User: Which surface does this 91-residue minibinder cover? Its target is a NifU N-terminal domain-containing protein of the NIF FeS cluster assembly system, from unclassified Chloroflexota.

Target: MRRRALTGRDTTPGFLRGGGLTRGFGSDANPRDGDRVKIEVDLEGGVVMAARVTGSGCEVSTKASSALTRLARGRSRGEALSISVADVTGQIGPIDEDHERCVLTAIGALRAAIVDAHVRAIA

Starting binder: SEELRKELLEYFEIIQDPKYTKDPEGIKEKLKAIERVFELIKNHPLIKGNKEFQKEMLKAEIGRMRNLAENPEFGKEIKEMREKFKKELEQ

Predicted starting complex, target first:
């Protein structure tokens, strides 16, 4: 069973180029406690076609990671790389200062995954 | 090009590995790996030839350094590096 994108971005021209998706894997770690977030993305034609959380630590990092994968789908590589803490808190609600690192760790994992997918595409 | 991908992945593994957070030698390895990634992004022909991708990679790696920069064990060095790279990106 497929899921529809909420924005309808599935119709972008990049979907029709042919060739396969390039999958990227990324992780990052909270430097204070070592909690890790792992994210996997599929890129095609410079567009994030899919994104999924493959590992997360605390409750906040799990919520942030889930929100990030939803925000990233359908976005260009550059737009996805620019997703901010404020974009995430706009989705999951305000977080306290102590948990900003959890959100930054999730964002770092997404960025690493996007870079990995693109590097694999050019190699 | 296979050499480029392998080299970047090796550096990314070092940067991302949390087990070296409190080990001075591990911190040095992370710092060296960060420098090597930035050198590759700026200078490698396969990346340099695509200006948009080059800028996107620089921006992404600068962004990832923010969380590391707040680590009390090596945050000063990372902050200094990050500011240097931000300045270079603006040029």
């Amino acid at each position: 069973m497929r899921r529809r994108a909420l924005t309808g971005r599935d119709t972008t021209p990049g979907f029709l180029r042919g060739g396969g998706l390039t999958r990227g894997f990324g992780s990052d770690a909270n430097p204070r406690d070592g909690d890790r977030v792992k994210i996997e993305v599929d890129l095609e034609g410079g567009v994030v076609m899919a994104a999924r959380v493959t590992g997360s630590g605390c409750e906040v990092s799990t919520k942030a990671s889930s929100a990030l994968t939803r925000l990233a789908r359908g976005r260009s590589r550059g737009e996805a790389l620019s997703i901010s803490v404020a974009d995430v808190t706009g989705q999951i609600g305000p977080i306290d200062e102590d948990h900003e690192r959890c959100v930054l760790t999730a964002i770092g994992a997404l960025r690493a995954a996007i870079v990995d997918a693109h590097v694999r595409a050019i190699a | 090009s296979e050499e480029l991908r392998k080299e970047l992945l090796e550096y990314f593994e070092i940067i991302q590995d949390p087990k070296y957070t409190k080990d001075p030698e591990g911190i040095k390895e992370k710092l060296k790996a960060i420098e090597r990634v930035f050198e590759l992004i700026k200078n490698h022909p396969l990346i340099k030839g695509n200006k948009e991708f080059q800028k996107e990679m620089l921006k992404a790696e600068i962004g990832r350094m923010r969380n590391l920069a707040e680590n009390p064990e090596f945050g000063k060095e990372i902050k200094e590096m990050r500011e240097k790279f931000k300045k270079e990106l603006e040029q």

Reply: It covers a helical face mixing hydrophobic side chains with arginines, plus neighbouring strands. All structures here, and all verdicts on whether binding rises, falls or holds, are computed rather than measured.

User: Binder A60 rests on target L81, and binder R64 on target G108, R111 and A112. True or false: A60->G with R64->S costs binding.

Reply: True, predicted binding drops. G60 only grazes the target, S64 has no lasting contact, and binder M57 leaves target V115. Lost packing probably matters, though either mutation could be responsible.

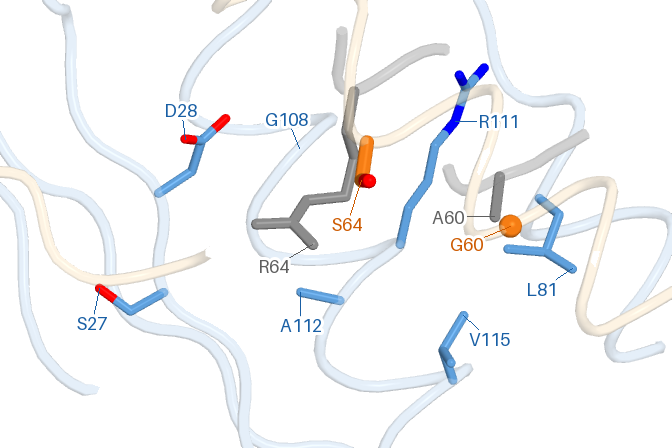
A60->G and R64->S near target L81, G108, R111 and A112, with old side chains gray, new ones orange and target residues blue. In every panel, a dashed line is a polar contact in that particular model; the text goes by what most predictions agree on, which may be fewer bonds.

User: Binder F12 touches target V115. Is the F12->N variant tighter or looser?

Reply: Looser, in the prediction. N12 makes no steady contact, and binder M57 loses target V119. A small polar amide seems a poor substitute for the ring against valine.

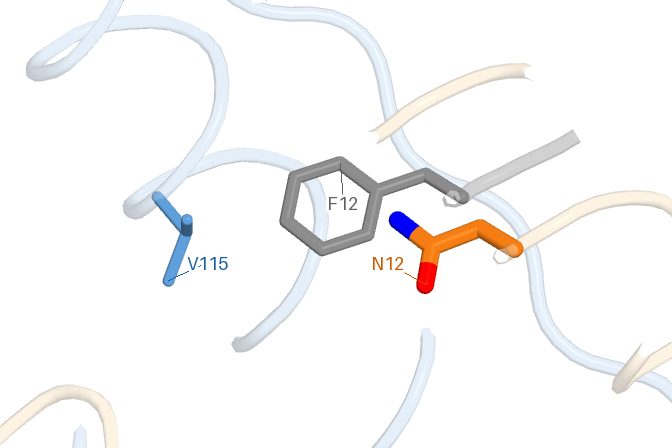
F12->N beside target V115.

User: Binder M57 lies against target V115 and V119, while binder L68 brushes target P31. Does M57->S with L68->I hurt or help?

Reply: It hurts predicted binding greatly. No reliable bound arrangement emerges. Removing methionine from a hydrophobic patch is a plausible cause, but neither mutation is tested alone.

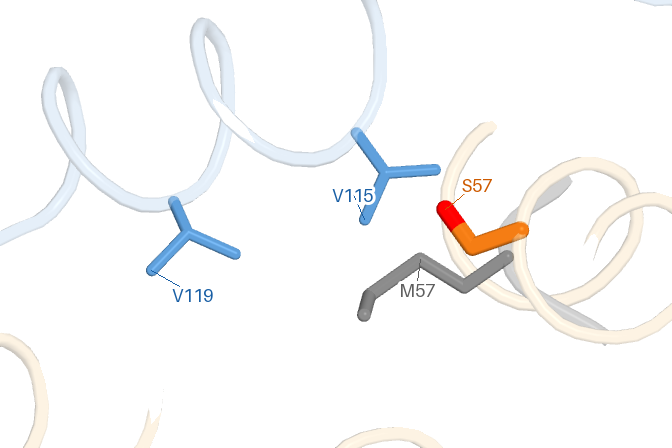
M57->S with target V115 and V119.

User: Binder P18 contacts target A29 and R36, and binder G63 skims target R111. How does P18->M with G63->E alter the interaction?

Reply: The modelled interaction weakens. The binder shifts, leaving M18 without a steady partner and E63 just reaching target S82. Losing proline's rigidity or adding glutamate's bulk and charge could each disturb the fit.

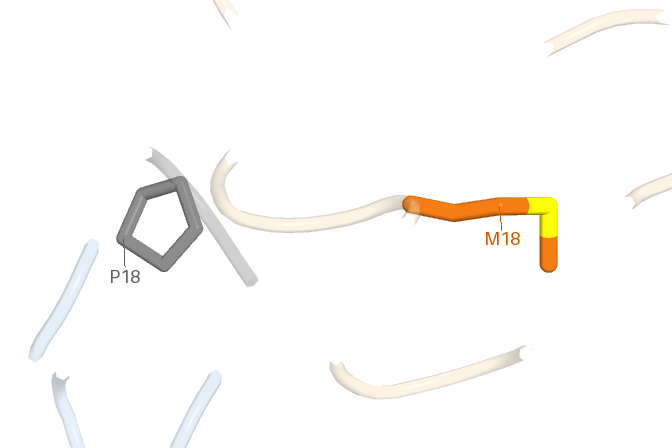
P18->M, with the old binder laid onto the new pose.

User: Binder Q16 hydrogen-bonds to target S27, including its backbone. True or false: Q16->K sacrifices some binding.

Reply: True, as computed. K16 keeps a bond to target S27 and meets target D28, but the backbone bond disappears, which may explain the loss in this setting.

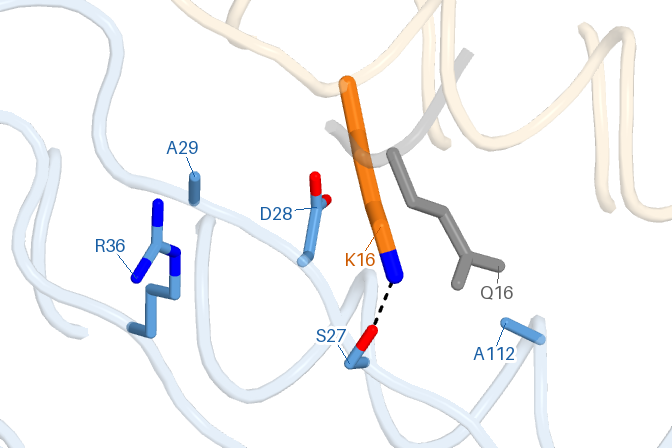
Q16->K near target S27, D28 and R36.

User: Binder R64 lies along target G108, R111 and A112, and binder N71 grazes target P31 and R101. Is binding tighter or looser with R64->S and N71->G?

Reply: Looser, by prediction. S64 hardly reaches target R111, and G71 only brushes target P31. Both variants containing S64 lose binder M57's contact with target V115, suggesting that the long arginine supports nearby packing, though neither isolates it.

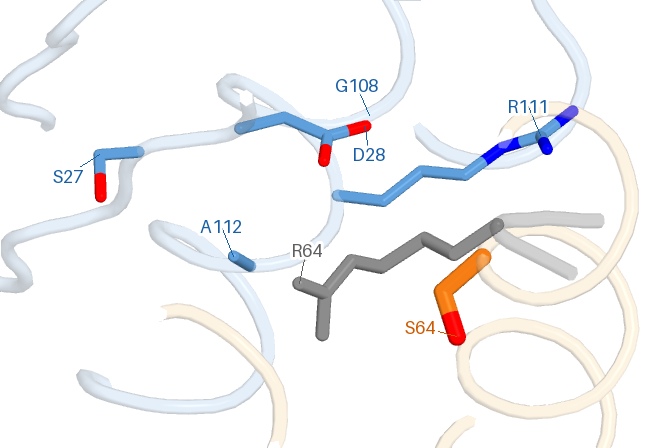
R64->S with target D28, G108, R111 and A112.

User: Does A60->E, at the binder alanine touching target L81, hurt or help?

Reply: It is predicted to hurt badly, and the binder cannot be placed with confidence. A larger, charged side chain probably fits poorly against that leucine.

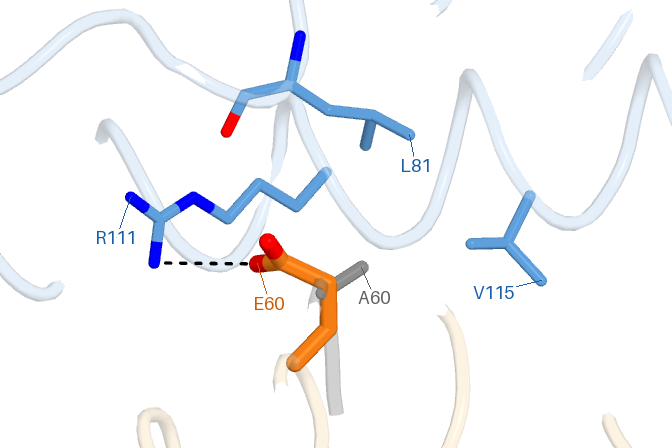
A60->E among target L81, R111 and V115.

User: Binder N67 touches target P31 and L104 and hydrogen-bonds to target R101 and T105. What does N67->Y do to the interaction?

Reply: It diminishes the computed interaction. Y67 retains the packing and bonds to target A29's backbone, but loses the original hydrogen bonds. The ring apparently cannot replace that compact polar fit.

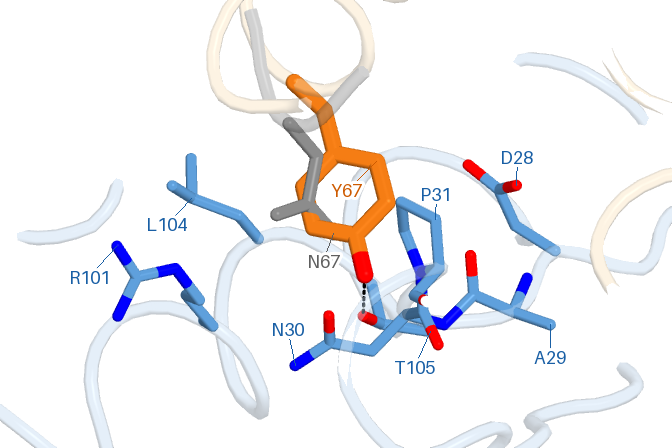
N67->Y near target A29, P31, R101, L104 and T105.

User: Binder F53 nestles against target H118, V119 and I122. True or false: F53->K loses binding.

Reply: True, and the predicted loss is large. No convincing complex forms, probably because this mostly hydrophobic patch accommodates a charge poorly.

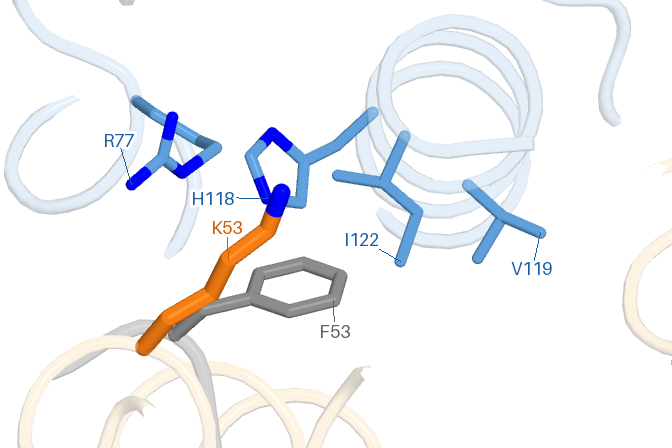
F53->K laid onto the earlier pose, with target R77, H118, V119 and I122.

User: Binder T21 lightly touches target P31. Is T21->N tighter or looser?

Reply: Neither; expected affinity is about the same. N21 also grazes that proline, suggesting a peripheral position, while binder A60 gains contact with target R111. The mutation is not kept.

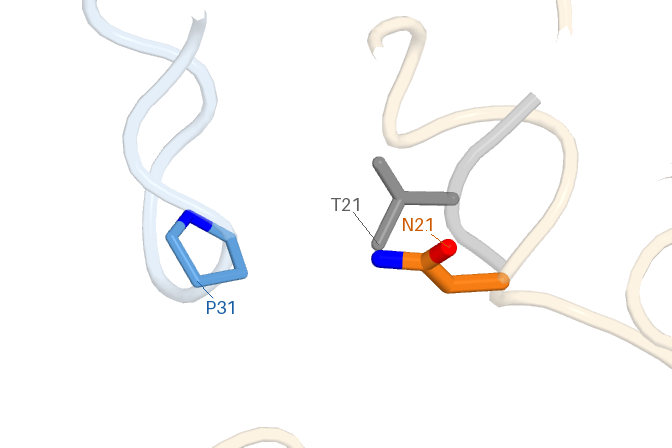
T21->N beside target P31.

User: Does N67->T hurt or help, replacing the binder asparagine bonded to target R101 and T105?

Reply: It hurts in the model. T67 touches target P31 and bonds to target L104's backbone instead. Threonine, shorter and branched, may not reach the original partners.

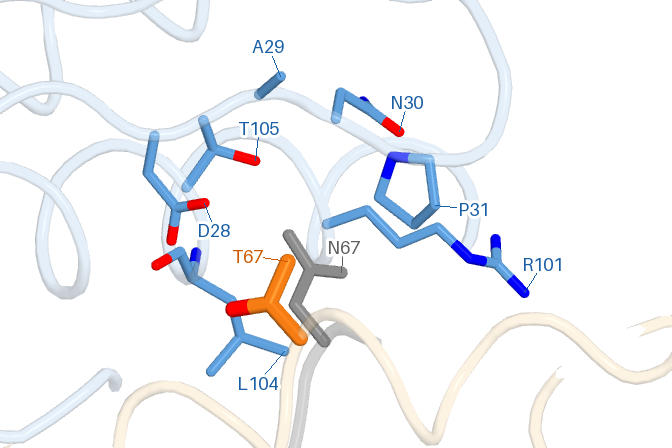
N67->T with target P31, R101, L104 and T105.

User: Binder Q16 bonds to target S27, while binder R66 forms a salt bridge with target E100 and touches target L104. How does Q16->K with R66->N change the interaction?

Reply: The predicted interaction is enhanced, so this variant replaces the start as the best design so far. K16 bonds to target S27, backbone included, and touches target D28, despite the nearby positive charge of target R36. N66 has no steady contact. Salt bridges appear from binder D17 to target R36 and binder E52 to target R77. Since Q16->K alone fares worse, R66->N makes the difference in this pairing, perhaps by letting the binder settle differently.

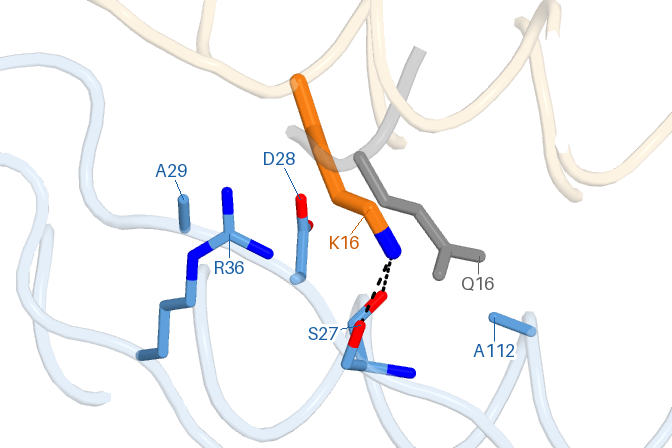
Q16->K among target S27, D28, A29 and R36.

User: Binder E83 has no stable target contact. True or false: E83->K costs binding.

Reply: True, computed binding falls sharply. K83 has no stable contact either, yet binder K16, P18 and E52 lose contacts with target D28, P31 and R77, respectively. Direct contacts at the mutated position do not explain this.

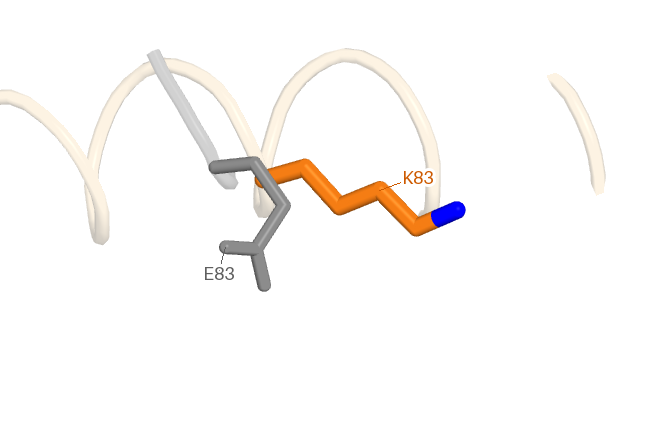
E83->K on the binder.

User: Binder N67 now touches target P31 and L104 and bonds to target R101. Is N67->E tighter or looser than the best design so far?

Reply: Far looser, by prediction, with no dependable placement. Even near target R101, glutamate's extra length and charge seem unsuited to this spot.

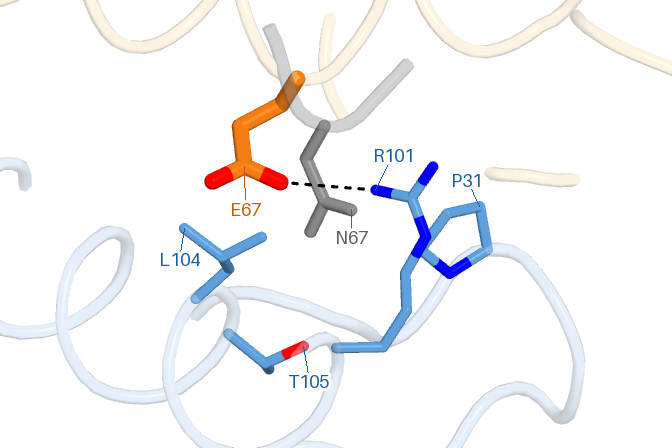
N67->E near target P31, R101, L104 and T105.

User: Binder E70 forms a salt bridge with target R101. Does E70->Q hurt or help?

Reply: It hurts modelled binding. Q70 still touches that arginine and gains a backbone hydrogen bond with target R32, but the salt bridge goes, as do binder N67's bonds to target R101. The negative charge probably holds the arginine in position.

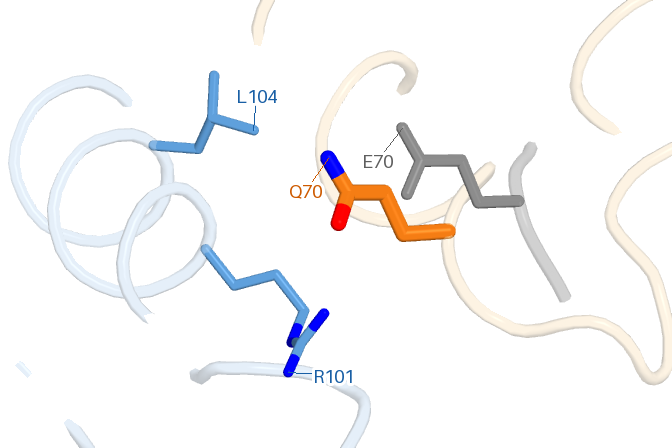
E70->Q with target R101 and L104.

User: Binder F53 now contacts target V115, H118, V119 and I122. How does F53->L affect the interaction?

Reply: It greatly strengthens the predicted interaction, and the mutation is kept. L53 sits against target H118 and V119, and binder N50 gains a hydrogen bond to that histidine. Leucine preserves hydrophobic character, and its smaller size may let neighbours fit better.

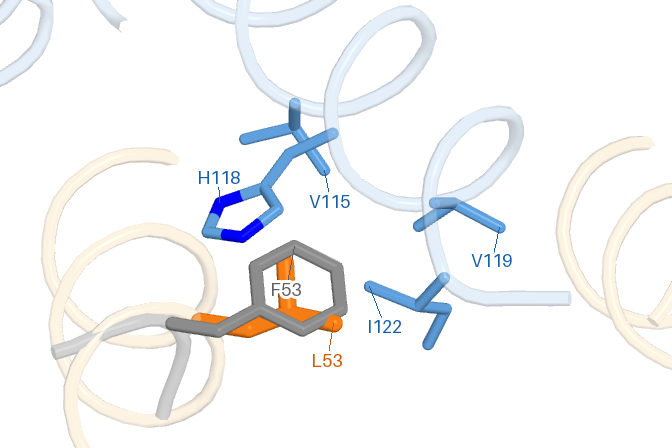
F53->L with target V115, H118, V119 and I122.

User: Which design is best overall, and what does this target want?

Reply: The best carries Q16->K, F53->L and R66->N. It is predicted to bind far better than the start, with a confidently modelled interface.

Its sequence: SEELRKELLEYFEIIKDPKYTKDPEGIKEKLKAIERVFELIKNHPLIKGNKELQKEMLKAEIGRMNNLAENPEFGKEIKEMREKFKKELEQ

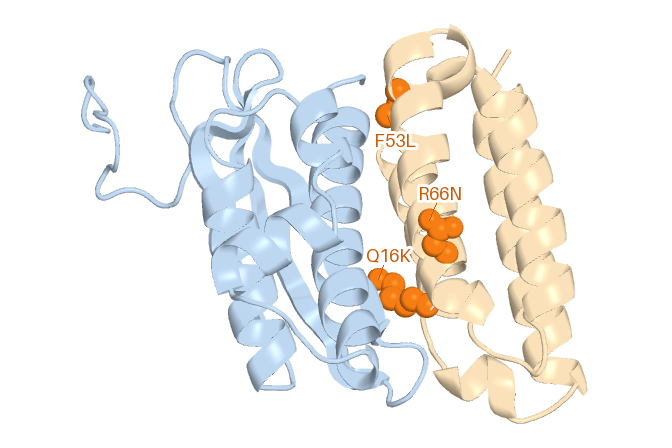
The final complex, with the target pale blue, the binder pale orange and side chains that differ from the start as orange spheres.

The predictions favor hydrophobic side chains facing target V115, H118 and V119: leucine over phenylalanine at binder position 53, phenylalanine at 12 and, less certainly, methionine at 57. Near target P31, R101 and T105, they favor asparagine at binder 67 and a negative charge at 70.

Alanine at binder 60 and arginine at 64, which ends up paired with target D28, seem worth keeping. Lysine at binder 16 is favored only alongside N66. Acidic residues complement the target's arginines, with binder E13 and D17 meeting target R36, and binder E52 and E56 meeting target R77.

On the binder, the predictions argue most strongly against lysine at 53, glutamate at 60 or 67, M57->S combined with L68->I, and charge reversal at 83, even though that position has no steady contact with the target.